Side-chain swaps in a nanobody against biotin carboxyl carrier protein

The target is the biotin carboxyl carrier protein of bacterial acetyl-CoA carboxylase: GHTVKSPMVGTFYRASNPGAKPFVEIGDTIKEGETICIVEAMKILNEIEADKSGTVTKILVDNGQAVEYGQPLYVIE

The starting nanobody, numbered sequentially along its chain, is: QVQLQESGGGLVQAGGSLRLSCAASGSLSSFPLVGWYRQAPGKQREFVAISNDEEAKYAGSVKGRFTISRDNAKNTVYLQMNSLEPEDTAVYYCNVISGRSFYWGQGTQVTVSA

The predicted pose of the binder on its target:
């Protein structure tokens, strides 16, 4: 499957705020350009968009986990 | 919507300094985050520095040696690189980020000779 990778260093979050509904769950069908997570850096929340359409089959990082540039975040099929 | 062009790279002896510039074709003030990344031969692109208007964060390998800054009036991001080491040899890329908008430059080569 296709991996969606982080375009930046920061902290991975599945939702826009604590307690908010995650942008995506395993099994969701997503479209290219759709917001799928947040990567926070320097207190700025950056929306990460899917680079391809597909169905989310894996989430490779935990909420609150630090991520590096190019780190895989999701697998879509 | 914005194009980025890095300059200021070149060949420098170990211990030397370079200042990289990244000129933006549009308003840099629209981008809360600016950054520098680098890619050495045979390696993946890696984080170097990132900054908002108040503070900056650096990769451990460059902390204390490199300084990111920007001049919104000139639409330019800078990377001051001091005490360069051969391990700093890479193509350096600037980027700017606003929410969903991520823009990258074409890169400038920095080569540090022993």
């Amino acid at each position: 499957g296709h991996t969606v990778k982080s375009p930046m260093v920061g902290t991975f979050y599945r939702a826009s705020n604590p307690g908010a509904k995650p942008f995506v769950e395993i099994g969701d069908t997503i479209k290219e350009g759709e917001t799928i997570c947040i990567v926070e850096a320097m207190k700025i929340l950056n929306e990460i968009e899917a680079d391809k359409s597909g169905t989310v089959t894996k989430i490779l990082v935990d909420n609150g986990q630090a991520v590096e540039y190019g780190q895989p975040l999701y697998v879509i099929e | 919507q914005v194009q980025l062009q890095e300059s200021g790279g070149g060949l420098v002896q170990a211990g030397g300094s370079l200042r990289l510039s990244c000129a933006a074709s549009g308003s840099l003030s629209s981008f809360p985050l600016v950054g520098w990344y680098r890619q050495a031969p045979g390696k993946q692109r890696e984080f170097v520095a990132i900054s908002n208007d108040e503070e900056a964060k650096y990769a451990g390998s460059v902390k204390g040696r490199f300084t990111i800054s920007r001049d919104n009036a000139k639409n330019t991001v800078y990377l001051q690189m001091n005490s360069l080491e051969p391990e700093d040899t890479a193509v350096y890329y600037c980027n700017v980020i606003s929410g969903r908008s991520f823009y990258w430059g074409q890169g400038t080569q920095v080569t540090v000779s022993a």

Every structure and outcome here reflects a computer prediction of the interface, not a laboratory measurement.

How does R100Y fare, given that the nanobody's Arg100, in CDR3, packs against the target's Glu47 and Glu49 and forms salt bridges with them? The calculation disfavors it, and the starting design remains the incumbent. No reliable binding arrangement emerges, probably because neutral tyrosine cannot replace arginine's attraction to the carboxylates.

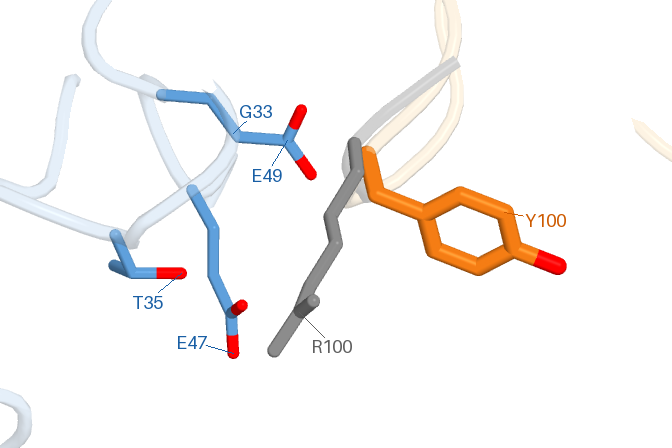
R100Y beside target Glu47 and Glu49, with the old side chain gray, the new one orange and target residues blue. Throughout, dashed lines are the polar contacts of just the one model drawn; only those that persist from model to model count as bonds in the text.

What happens with R100E, which puts an acid in place of the same salt-bridging arginine? This design is a far poorer predicted binder and is dropped. Its placement on the target is uncertain, and a negative charge facing glutamates likely turns attraction into repulsion.

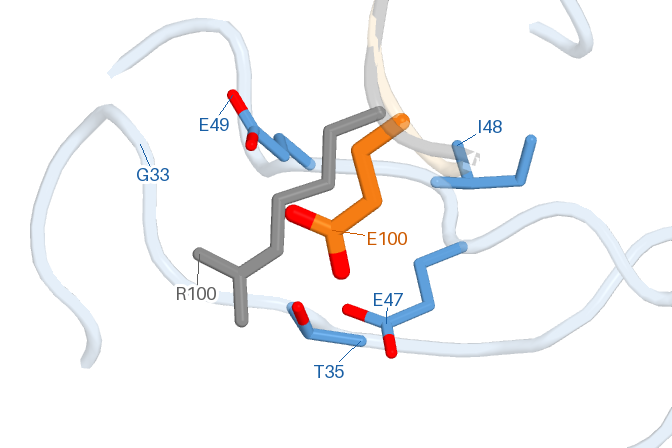
R100E laid onto the earlier design's pose, near target Glu47, Ile48 and Glu49.

And R100G, which removes the side chain that reaches those glutamates? It is predicted to be harmful, so Arg100 stays. The design has no dependable docking position. Glycine adds neither bulk nor charge, which suggests that the arginine contributes something useful of its own.

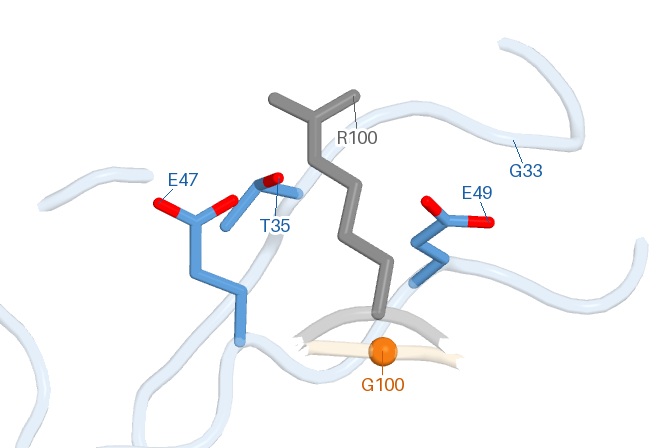
R100G with target Thr35, Glu47 and Glu49.

In CDR1, the nanobody's Leu33 rests against the target's Met42 and Ile44, so what does L33W do? The calculation strongly disfavors the swap, and it is discarded. The complex cannot be modelled with confidence. Tryptophan is hydrophobic like leucine, but its broad, rigid rings may not fit here.

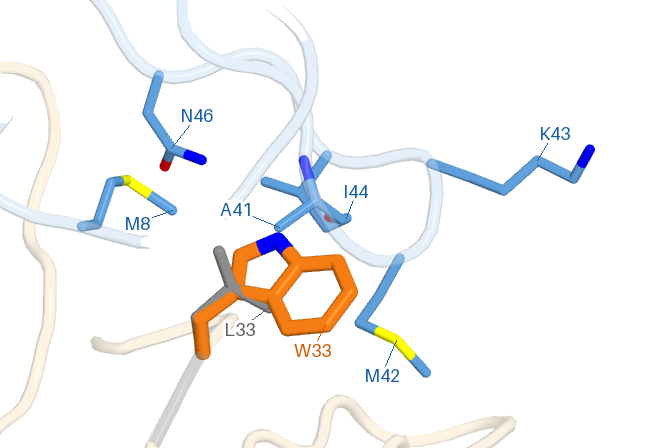
L33W laid onto the earlier design's pose, near target Ala41, Met42 and Ile44.

How does L33N, a polar residue of about leucine's size, do at that contact with Met42 and Ile44? It makes a poorer predicted binder and is not kept. The binding geometry is left in doubt, and an amide is probably a weak partner for these nonpolar side chains.

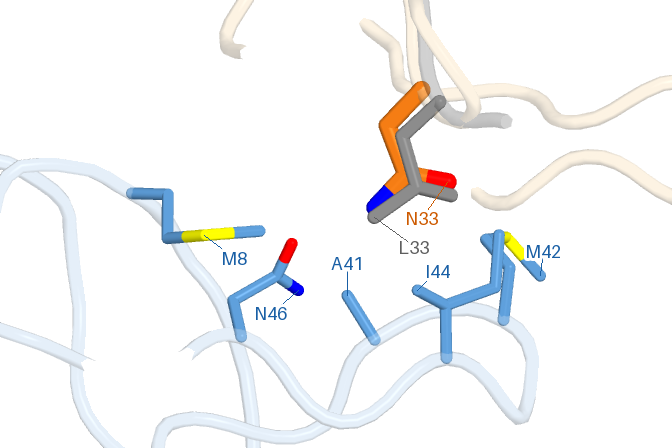
L33N with target Ala41, Met42 and Ile44.

What about L33Y, which offers the same methionine and isoleucine a phenol ring? The swap is predicted to be harmful, leaving Leu33 in place. Again no trustworthy arrangement appears. Together, the replacements suggest that this position needs both nonpolar character and modest size.

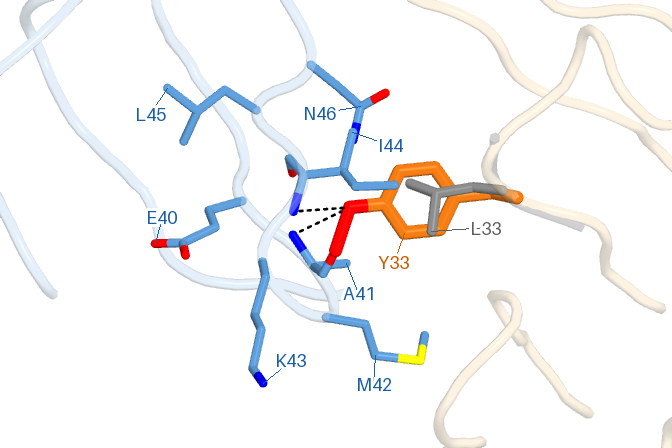
L33Y with target Met42, Lys43 and Ile44.

The nanobody's Ile97, in CDR3, leans on the target's Met8. What follows from exchanging it for its isomer in I97L? The calculation disfavors this design, and the incumbent stands. With the docking uncertain, contacts offer no explanation, though isoleucine's branch near the backbone may help shape the loop.

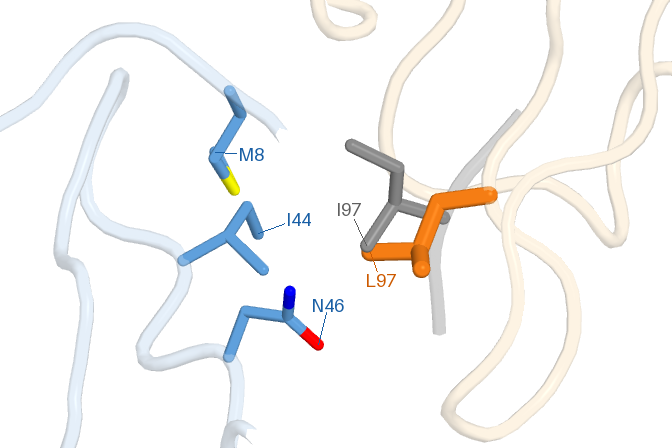
I97L with target Met8, Ile44 and Asn46.

What does F102L do in CDR3, where the nanobody's Phe102 packs against the target's Pro7, Met8 and Ile48? It is predicted to be helpful, and this design becomes the incumbent. Leu102 keeps only the Pro7 contact, while the nanobody's Arg100 gains a hydrogen bond to target Thr35. The smaller side chain may let the loop settle more comfortably.

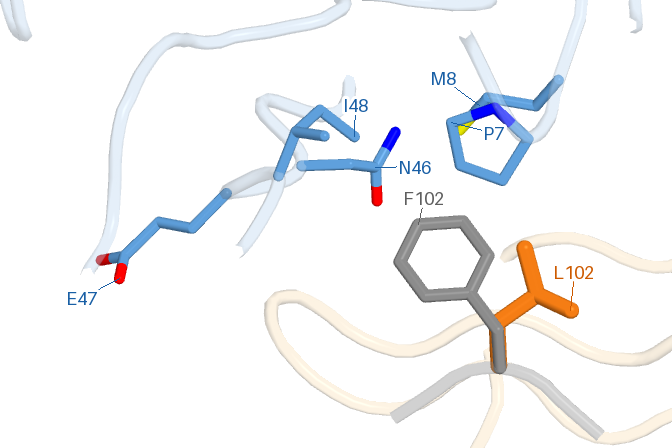
F102L with target Pro7, Met8 and Ile48.

The nanobody's Ile50, in CDR2, touches the target's Met42, so how does I50E fare? The calculation favors it, and it joins F102L in the incumbent. Glu50 still packs on Met42, perhaps through its methylene groups. Elsewhere, the nanobody's Tyr37 gains packing against target Val9, and its Leu33 loses touch with target Ile44. These contacts do not readily explain the gain.

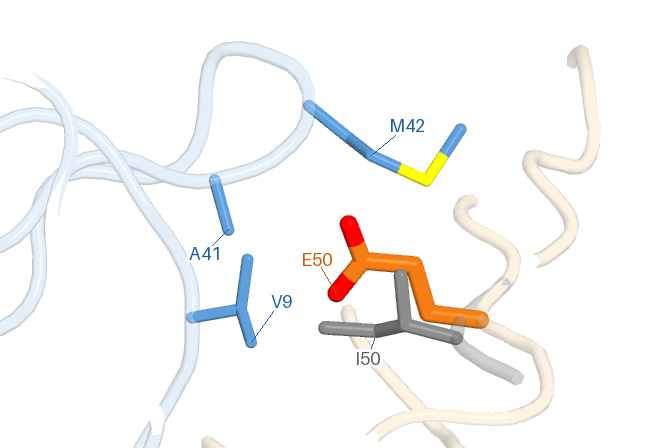
I50E with target Val9, Ala41 and Met42.

With Glu50 present, what comes of L102F, which restores the ring where the nanobody's leucine meets target Pro7? The result is a poorer predicted binder, so Leu102 stays. Phe102 reaches target Pro7 and Met8, and the nanobody's Arg100 packs on target Glu49, but its Tyr37 loses the packing against target Val9. The ring may shift the nanobody unfavorably, so extra local contact need not help.

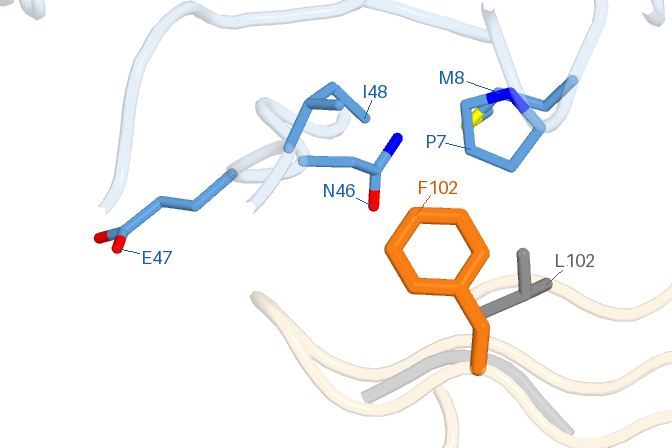
L102F with target Pro7, Met8 and Ile48.

The nanobody's Lys57, in CDR2, also lies against target Met42. What is the effect of K57I? It is predicted to be harmful and is set aside. Ile57 still touches Met42, and the nanobody's Leu33 regains target Ile44, so the contacts leave the loss unexplained. Lysine's flexibility or charge may matter.

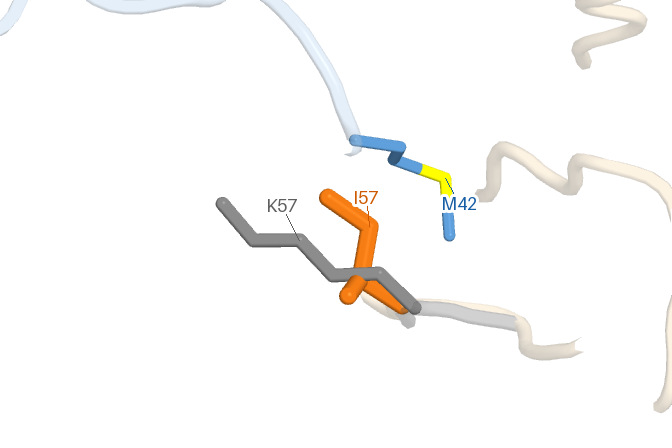
K57I with target Met42.

What does G99R do in CDR3, where the nanobody's Gly99 makes a backbone-to-backbone hydrogen bond with target Glu47? The calculation strongly favors it, and the incumbent now carries F102L+I50E+G99R. Arg99 keeps that bond, packs against Glu47 and forms a salt bridge with it. The nanobody's Leu33 also gains target Ala41 and Ile44, and its Ser98 adds a backbone hydrogen bond to target Asn46. The added charge pairing probably anchors the loop against this target strand.

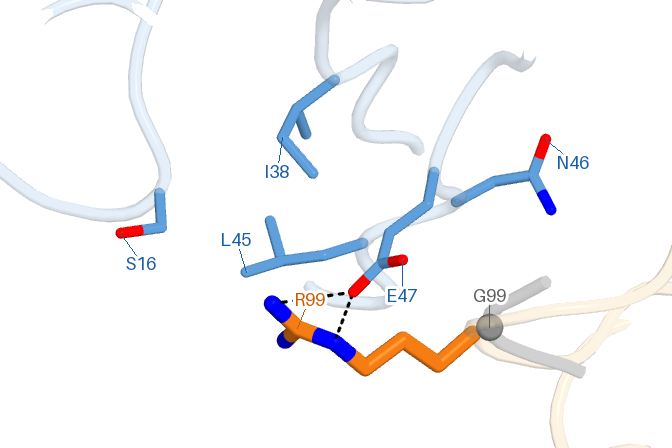
G99R with target Leu45, Asn46 and Glu47.

Nearby, the nanobody's Ser101 has a backbone hydrogen bond to target Asn46, so how does S101Y fare? This design is a poorer predicted binder and is not carried forward. Tyr101 makes no lasting contact with the target. Although the bond involves backbone, a bulky side chain may disturb the loop shape that allows it.

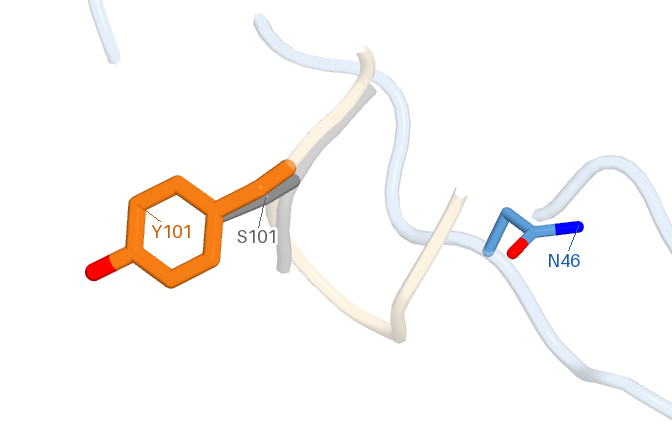
S101Y with target Asn46.

With Arg99 alongside, what happens when R100N replaces the nanobody's Arg100, now packed and salt-bridged against target Glu47? The swap is disfavored by the calculation, and both arginines stay. Asn100 has no consistent partner, and the nanobody's Ser101 loses its bond to target Asn46. As with the other replacements here, losing a long, positive side chain is the likely cost.

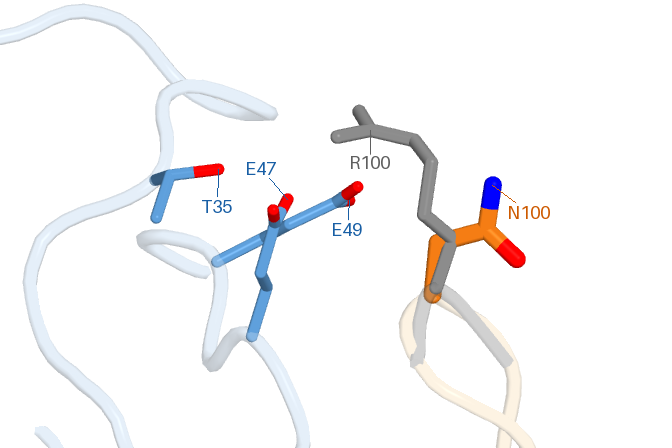
R100N with target Thr35, Glu47 and Glu49.

In CDR1, the nanobody's Pro32 sits against target Ile44. What does P32I bring? It is predicted to be harmful, so the incumbent is unchanged. Ile32 keeps the contact, and the nanobody's Ile97 also reaches Ile44, while its Gln44 bonds to the backbone of target Tyr69. However, the backbone bond to target Glu47 passes from Arg99 to Arg100, Arg99 stops packing there, and Ser98 loses its bond to target Asn46. Proline's rigidity may help keep the neighboring CDR3 aligned.

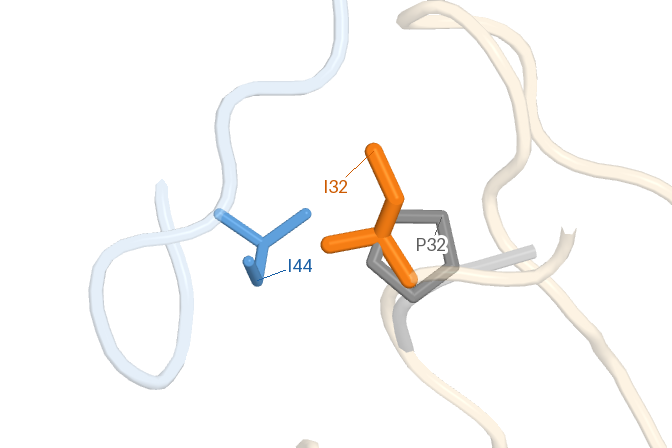
P32I with target Ile44.

How does R99W fare, replacing the nanobody arginine that meets target Glu47 through packing, a salt bridge and a backbone bond? It yields a far poorer predicted binder and is rejected. Trp99 retains the backbone bond and packs on target Leu45, and the nanobody's Gln44 bonds to the backbone of target Tyr69, but position 99 loses its salt bridge and packing with Glu47. Since glycine also trails arginine, charge seems more valuable here than bulk.

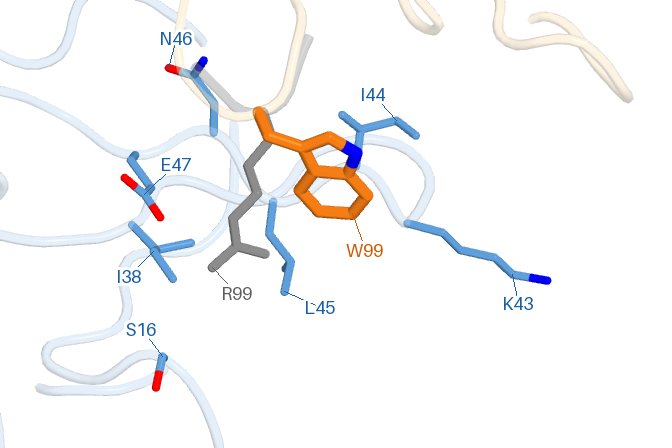
R99W with target Leu45, Asn46 and Glu47.

The best design overall is F102L+I50E+G99R, a far better predicted binder than the start, with a confidently modelled interface: QVQLQESGGGLVQAGGSLRLSCAASGSLSSFPLVGWYRQAPGKQREFVAESNDEEAKYAGSVKGRFTISRDNAKNTVYLQMNSLEPEDTAVYYCNVISRRSLYWGQGTQVTVSA

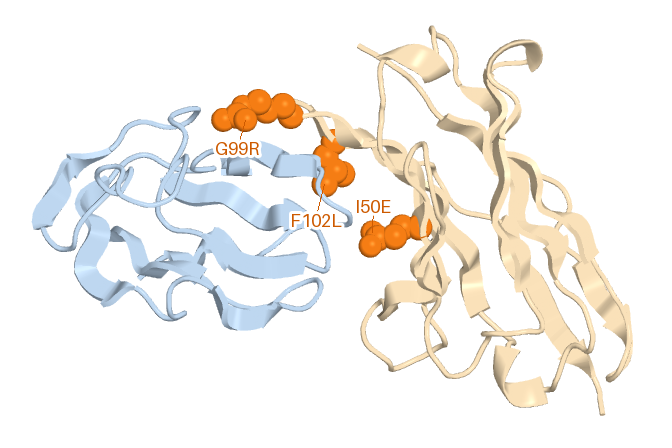
The final complex, with the target pale blue, the nanobody pale orange and the side chains that differ from the start as orange spheres.

The predictions favor a binder that meets the target's Glu47 with long, positive side chains, Arg99 and Arg100, while Ser98, Arg99 and Ser101 make backbone hydrogen bonds along target Asn46 and Glu47. They also favor moderately sized nonpolar residues: Pro32 and Leu33 at the target's Ala41, Met42 and Ile44 patch, Ile97 at Met8, and Leu102 at Pro7 and, in the final model, Met8. Around target Met42, the binder's Glu50 and Lys57 each outperform isoleucine, alongside Asn52, which was never varied. Framework residues Tyr37, Arg45, Phe47 and Trp104, also untested, cover target Val9 and Tyr69.

In the binder, the predictions argue against neutral residues at 99 and 100, and especially tryptophan at 99 or an acid at 100. They also disfavor aromatic rings at 33, 101 and 102, a polar amide at 33, isoleucine at 32 and leucine at 97.